# A nanobody against bacterial ATP phosphoribosyltransferase

A surface that mixes charged and nonpolar side chains poses a double problem for a binder, which must cover the nonpolar parts while leaving each charge in contact with water or a suitable partner. Here that surface belongs to bacterial ATP phosphoribosyltransferase, and the binder is a nanobody. All structures and binding changes described are model predictions, not experimental observations.

Target sequence: MKKNLSIALPTGRLLKKIVELLKEKGILEEDYEKLSKSRKLIFERNGFRLILAKPFDIPIYVSRRAADLGIAGNDVIWERKEDVYEIADLGIGKCELVLAAPADKGLSFEKELLWGKKLGTKYPKIAEDFLNYQGIQMDIVKLYGSVEIAPLVNLVDVILDLKETGRTLKENNLVIIKTIAQVSARLIVNPVCYKNRTNEILEIASLLEGSETN

Starting nanobody: EVQLLESGGGLVQPGGSLRLSCAASGRTSRLKVMGWFRQAPGKGREFVATIVLDYFKPYYGDSVKGRFTISRDNSKNTAYLQMNSLRAEDTAVYYCAANPVLSRNQDQESDYAYWGQGTQVTVSS

A model of the two together, with the target as the first chain:
Amino acid sequence: MKKNLSIALPTGRLLKKIVELLKEKGILEEDYEKLSKSRKLIFERNGFRLILAKPFDIPIYVSRRAADLGIAGNDVIWERKEDVYEIADLGIGKCELVLAAPADKGLSFEKELLWGKKLGTKYPKIAEDFLNYQGIQMDIVKLYGSVEIAPLVNLVDVILDLKETGRTLKENNLVIIKTIAQVSARLIVNPVCYKNRTNEILEIASLLEGSETN
Amino acid sequence: EVQLLESGGGLVQPGGSLRLSCAASGRTSRLKVMGWFRQAPGKGREFVATIVLDYFKPYYGDSVKGRFTISRDNSKNTAYLQMNSLRAEDTAVYYCAANPVLSRNQDQESDYAYWGQGTQVTVSS
């Protein structure tokens, strides 16, 4: 008898929609409200072990085999660069990864205007990859949070951050100068687990894949 | 099942250009990556380029960086390889590849489940 597969689930903004999906697909029985009231971070349901973890830790849980599977935004997966396989797009938690700057500074996405400027972000690896690809030299300043205020206090000139509705950017007099990527929740798997249990993993991927067309 | 069909190969003079196309058909909705490999006579398959369908940065083999550009048209499930400044050593059969799973590096033959039949590119005076 094979052991139950484990899935690392991200705490925070995505958890409610993920729980709703898992309930719809028969992996969970309880609603988000009941689950969120529990103090347990590890539990078993319908042949799965579920592990709650911080979003930025999900890739390392999967790469180090603390979990067989994980759910994380592709922004996190790209930033952490862990040895994992991405096997499904869940189609939830959709947002954009953008460059934004103060509206009154006249900055646009042009190499001459951005060269030598400071870029604040919680995604320094993505920023480095993007700027190298574009051939633009900027000073990347790693921030842990509250990225939107950094231009207001003259810490940086530009930010790279997630935009869902754009309200926070507008409230801080920031305009989008470039959309870099679309972001959504993805299913990742440990490579060894994938190779050993391929058909089972692909069935789970198919079950959880988001549908623009059913 | 996914089928890949390459086109655009041919004979070209050194310094010339060609544009290869790879059309994917069948169960393409789950594809995450498309790429190109090549095989010169007597050699193994060499990684050329890959594009992850939702990442901003394509990846290139060292021998083609700066000369080749991979791109995609997701509405047509088609990948393109624009080959410029062609050299005799670029002579090879070029294979399109695709996969429904993303691995960390995506530059190995074993990273791809689906393969096209190949198209011949010959660079000769």
């Amino acid at each position: 008898m094979k052991k139950n597969l484990s899935i690392a689930l991200p705490t925070g903004r995505l958890l409610k929609k993920i729980v709703e999906l898992l309930k719809e697909k028969g992996i969970l029985e309880e609603d988000y409200e009941k689950l969120s009231k529990s103090r347990k971070l590890i539990f078993e349901r319908n042949g799965f072990r579920l592990i709650l973890a911080k979003p930025f830790d999900i890739p390392i849980y999967v790469s180090r085999r603390a979990a067989d599977l994980g759910i994380a935004g592709n922004d996190v997966i790209w930033e952490r660069k862990e040895d994992v396989y991405e096997i499904a797009d869940l189609g939830i938690g959709k947002c954009e990864l953008v460059l934004a700057a103060p509206a009154d500074k006249g900055l646009s996405f042009e190499k001459e205007l951005l060269w030598g400027k400071k870029l604040g972000t919680k995604y320094p690896k993505i920023a480095e990859d993007f700027l190298n690809y574009q051939g633009i030299q900027m000073d990347i300043v790693k921030l842990y949070g509250s990225v939107e205020i950094a231009p207001l206090v003259n810490l940086v000139d530009v930010i790279l951050d997630l935009k869902e509705t754009g309200r926070t950017l507008k409230e801080n007099n920031l305009v989008i100068i470039k959309t870099i990527a679309q972001v959504s929740a993805r299913l990742i798997v440990n490579p060894v687990c994938y190779k050993n249990r391929t058909n089972e993993i692909l069935e789970i991927a198919s079950l959880l894949e988001g549908s623009e067309t059913n | 099942e996914v089928q890949l069909l390459e086109s655009g190969g041919g004979l070209v003079q050194p310094g010339g250009s060609l544009r290869l196309s790879c059309a994917a058909s069948g169960r393409t909705s789950r594809l995450k990556v498309m790429g190109w490999f090549r095989q010169a006579p007597g050699k193994g398959r060499e990684f050329v380029a890959t594009i992850v369908l939702d990442y901003f940065k394509p990846y290139y083999g060292d021998s083609v960086k700066g000369r080749f550009t991979i791109s995609r048209d997701n509405s047509k499930n088609t990948a393109y390889l624009q080959m410029n400044s062609l050299r005799a050593e670029d002579t090879a059969v070029y294979y399109c590849a695709a996969n429904p799973v993303l691995s960390r590096n995506q530059d190995q033959e074993s990273d791809y489940a689906y393969w096209g039949q190949g198209t011949q590119v010959t660079v000769s005076s």

Numbering runs sequentially along each chain, without an antibody numbering scheme. Each round alters the parent sequence, the best nanobody so far, and is compared with it.

At the outset, the binder's CDR1 reaches target A88 and E209. CDR2 meets the helical residues W78, I126, D129, F130 and Y133, along with I180 and R186 on strands. CDR3 lies along the target strand from Y85 to I87 and extends to the loop at D83.

## Round 1: L102->F + R104->K

Together, these CDR3 changes are predicted to weaken binding. F102 keeps the backbone hydrogen bond to target E86 but loses the leucine's packing against it. K104 retains contact with target D83, adds E82 and hydrogen-bonds to the K81 backbone. The ring may fit the strand poorly, although the two effects cannot be separated.

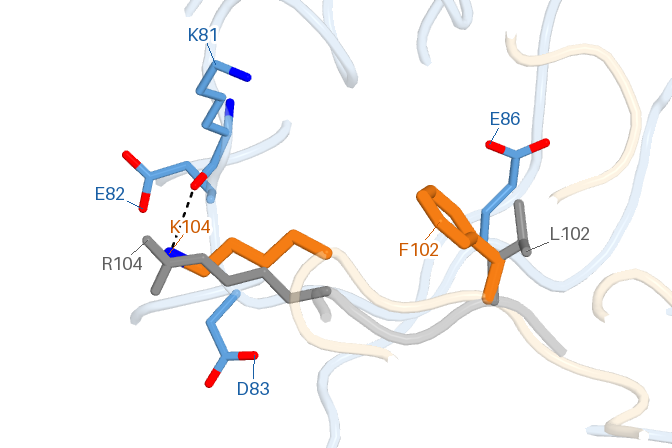
L102->F + R104->K near target K81, E82, D83 and E86, with old side chains gray, new ones orange and target residues blue. Dashes in these pictures mark polar contacts in a single prediction; a bond that most other predictions lack is treated as absent in the text.

## Round 2: P58->A

Predicted binding is unchanged by P58->A. This CDR2 proline rests against target Y133, a contact that alanine does not maintain. Binder L102 also loses its backbone hydrogen bond, while binder K32 gains a salt bridge to target E86, so losses and gains may offset each other. The parent keeps its proline.

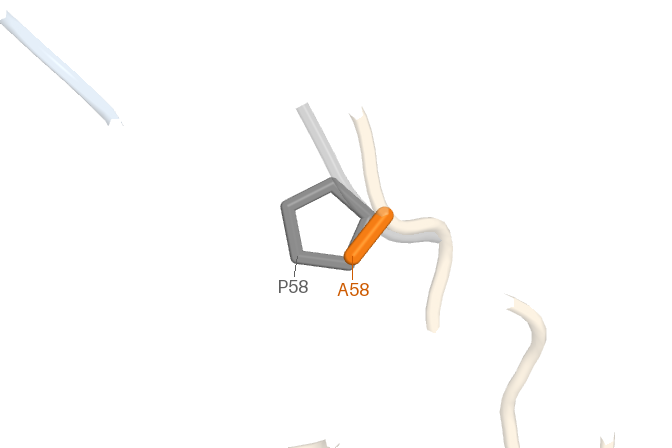
P58->A, with the old binder superposed on the new pose and no target residue near enough to draw.

## Round 3: F56->P + R104->L

This pair leaves predicted affinity about where it was. In CDR2, F56 lies against target I126, D129, F130 and I180, of which the smaller proline keeps only F130 and I180. In CDR3, L104 still meets target D83 and adds K81, which also gains a hydrogen bond with binder Y55. These additions may compensate, but neither change is retained.

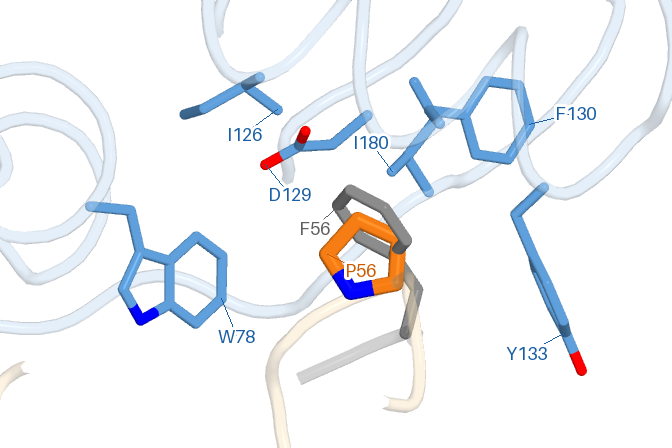
F56->P among target W78, I126, D129, F130, Y133 and I180.

## Round 4: R30->G

With R30->G, predicted binding is essentially unchanged. Glycine removes the salt bridge between this CDR1 position and target E209. The ion pair may be worth little because it competes with hydration, or because binder K32 already pairs with the same glutamate. The parent stands.

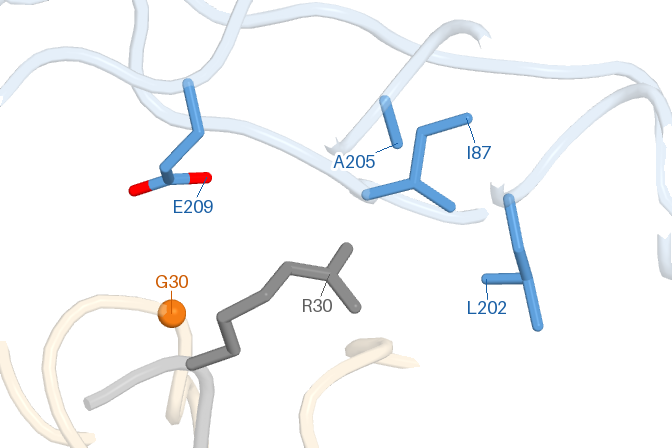
R30->G near target I87, L202, A205 and E209.

## Round 5: R30->S + F56->P

Predicted affinity is lower for this combination. S30 gives up the bridge to target E209, and P56 lies against target W78, F130 and Y133, away from I126, D129 and I180. Similar losses were tolerated in earlier rounds, so trimming both loops at once may be the cost, though serine itself could contribute.

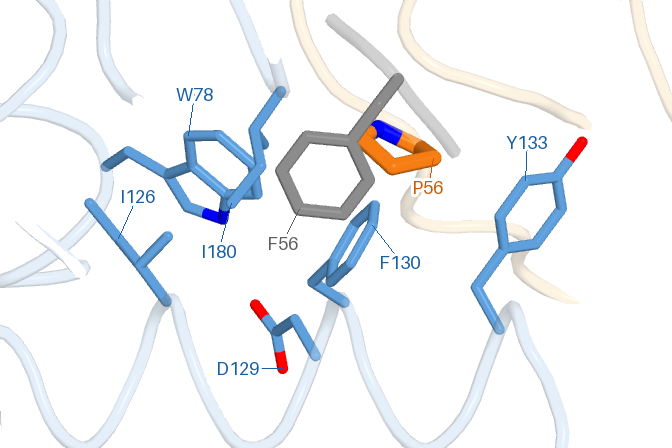
F56->P beside target W78, I126, D129, F130, Y133 and I180.

## Round 6: F56->P

On its own, F56->P has no clear effect on predicted binding. The nanobody repositions, leaving proline against only target Y133, while binder Y55 moves its hydrogen bond from target D129 to E86. An alternative placement may make up for the missing ring. The parent keeps F56.

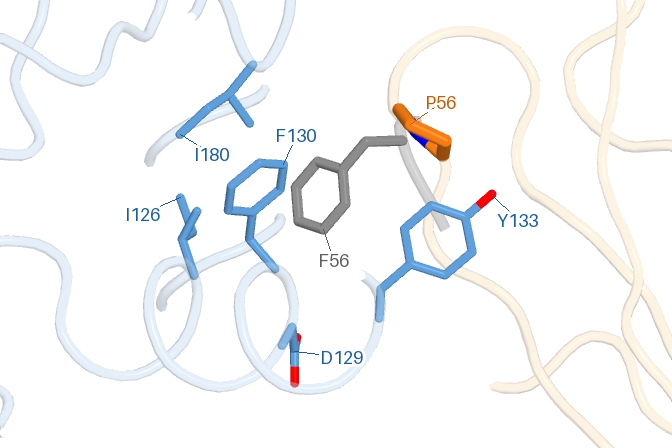
F56->P with target I126, D129, F130, Y133 and I180.

## Round 7: F56->R

F56->R is predicted to impair binding. Arginine leaves the phenylalanine's largely hydrophobic patch and merely grazes target Y133, and binder Y55 loses its hydrogen bond to target D129. Since proline is tolerated, the likely difficulty is accommodating a long, charged side chain here.

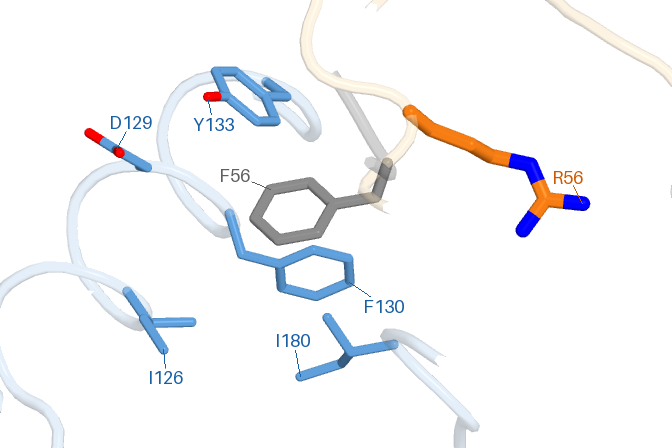
F56->R near target I126, D129, F130, Y133 and I180.

## Round 8: K32->R + D107->N

Predicted affinity increases, and this variant becomes the parent sequence. In CDR1, R32 preserves the lysine's contact with target A88 and its bridge to E209, while also lying against and pairing with E86. The broad guanidinium group plausibly suits a position between carboxylates. Residue 107 in CDR3 makes no lasting contact in either form, but removing its negative charge could help near an acidic surface. Neither change is tested alone.

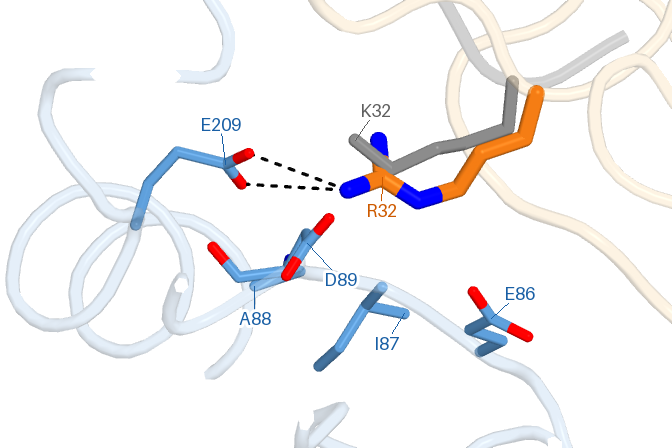
K32->R beside target E86, I87, A88, D89 and E209.

## Round 9: R104->Y

Predicted binding is reduced by R104->Y. Tyrosine keeps the contact with target D83 and adds K81, while binder R32 no longer lies against target E86. A rigid, neutral ring may suit this acidic loop less well than arginine. Charge need not be the whole explanation, since leucine was tolerated in round 3 and lysine was part of an unfavorable pair.

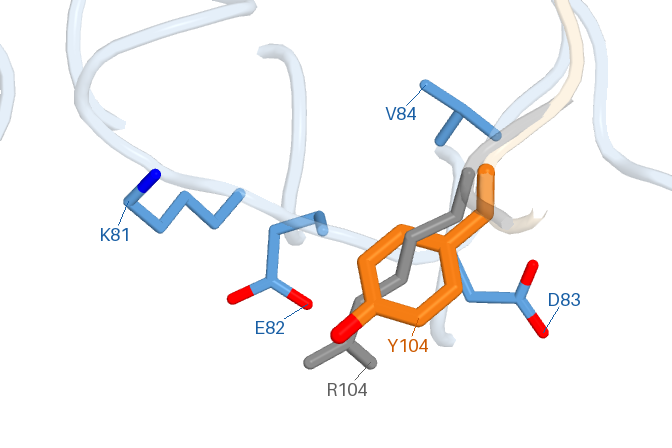
R104->Y at the target loop of K81, E82, D83 and V84.

## Round 10: Y55->E + F56->D

Predicted affinity decreases sharply, and the binder settles in a different position. Y55 had rested on target W78 and hydrogen-bonded to D129. E55 instead bonds to target N74 and R186 but sits near the negative E86. D56 abandons the hydrophobic patch, and binder R32 loses its bridge to target E86. Replacing both CDR2 rings with carboxylates probably sacrifices nonpolar burial while adding repulsion.

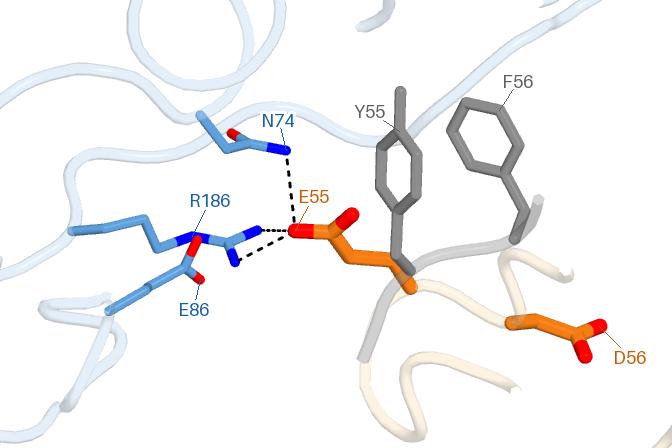
Y55->E + F56->D near target N74, E86 and R186, with the old binder superposed on the new pose.

## Round 11: R30->G

In the current parent, R30->G leaves predicted binding unchanged. Arginine here lies against target S206 and E209, and glycine engages neither. As in round 4, this side chain appears dispensable, but with no gain the parent keeps it.

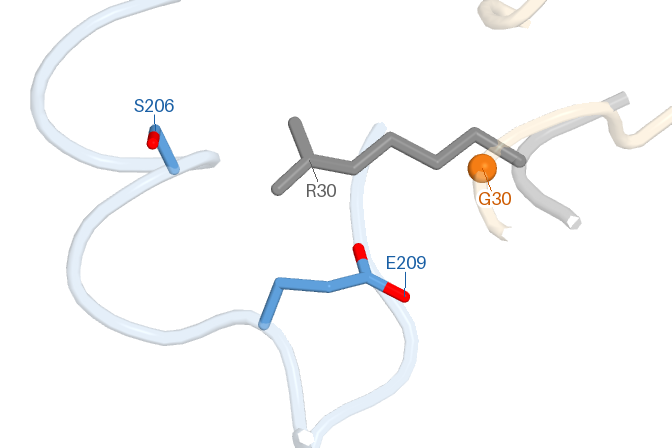
R30->G near target S206 and E209.

## Round 12: Y55->S + P100->D

These changes are predicted to improve binding, and both are carried forward. S55 only brushes target W78 and lacks the hydrogen bond to D129, although binder F56 now reaches W78. In CDR3, proline skims target E86, and aspartate skims E86 and I87. Binder R30 gains a hydrogen bond to the target I87 backbone, while binder R32 loses its bridge to E86. These mixed contacts do not readily explain the gain.

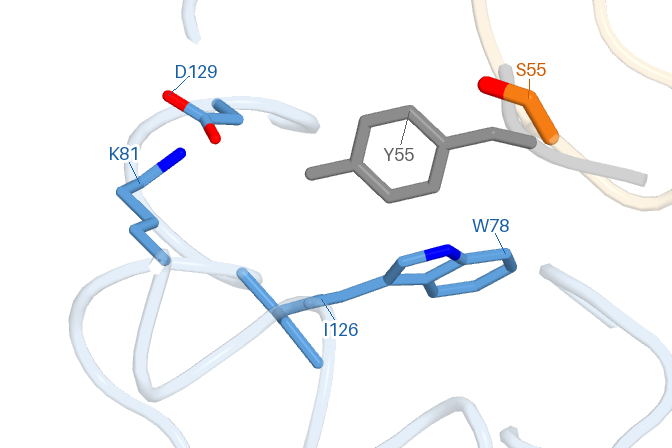
Y55->S near target W78, K81, I126 and D129.

## Round 13: R32->S + P58->S

Predicted affinity is much lower with this pair. S32 loses both target A88 and the bridge to E209, while S58 keeps only a glancing contact with target Y133. Binder R30 also loses its bond to the target I87 backbone. Because alanine was tolerated at position 58, the missing arginine is the likelier cause, though this remains an inference.

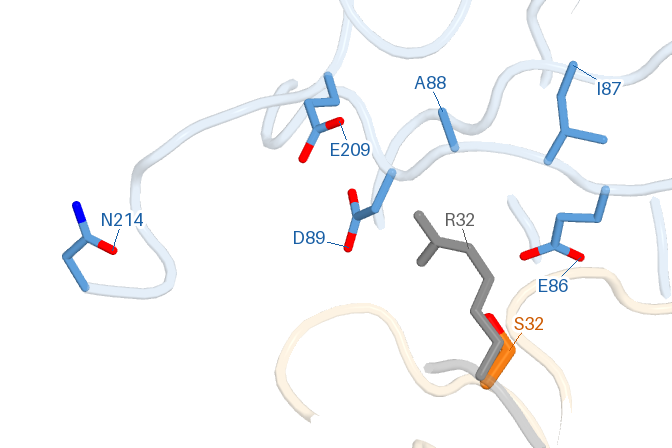
R32->S near target E86, I87, A88, D89, E209 and N214.

## Round 14: D54->N

D54->N is predicted to weaken binding. The CDR2 aspartate forms a salt bridge with target R186 despite lying near the negative D89. Asparagine, similar in shape but neutral, makes only faint contact with target A181, Q182 and R186. The ion pair apparently outweighs the nearby repulsion.

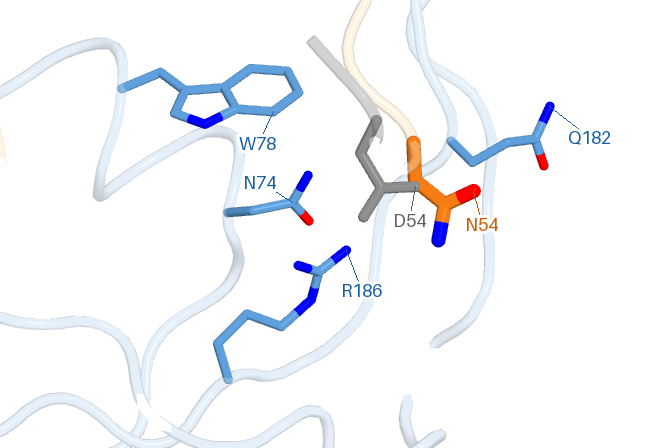
D54->N near target N74, W78, Q182 and R186.

## Round 15: S55->Y

S55->Y is predicted to strengthen binding and is kept. The restored ring lies against target W78, and its hydroxyl can again bond to D129, neither of which serine achieves. This suggests that the gain in round 12 came from P100->D, perhaps through loop conformation, since D100 scarcely meets the target.

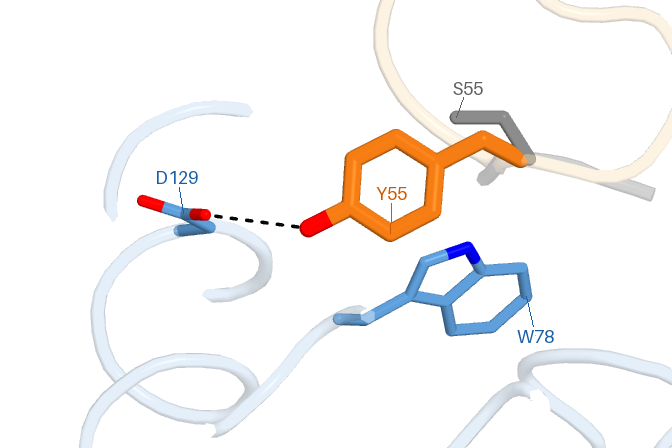
S55->Y with target W78 and D129.

## What the predictions favor

The best design is that of round 15, which differs from the start by K32->R + P100->D + D107->N. Its predicted affinity is far higher, and its interface is modelled with confidence.

Final nanobody: EVQLLESGGGLVQPGGSLRLSCAASGRTSRLRVMGWFRQAPGKGREFVATIVLDYFKPYYGDSVKGRFTISRDNSKNTAYLQMNSLRAEDTAVYYCAANDVLSRNQNQESDYAYWGQGTQVTVSS

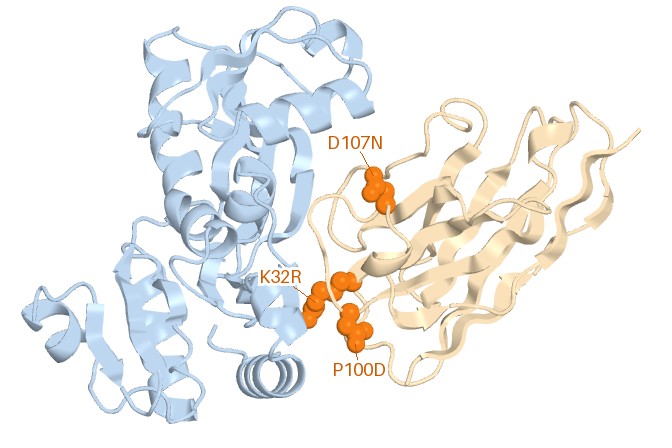
The final complex, with the target pale blue, the binder pale orange and side chains that differ from the start as orange spheres.

The predictions favor a long, positive side chain at binder position 32, beside target A88 and E209, and a carboxylate at 54 facing target R186. They favor tyrosine at 55, spanning target W78 and D129, and a nonpolar residue at 56 for the patch around target I126, F130 and I180. In CDR3, the favored design keeps V101, L102 and S103 along the target strand and R104 at the acidic loop. It also carries D100 and N107, on less direct evidence.

Binder positions 30 and 58 appear more forgiving when changed alone. The predictions argue against charge at 56, carboxylates replacing both CDR2 rings, neutralizing 54, tyrosine at 104 and, probably, a short side chain at 32.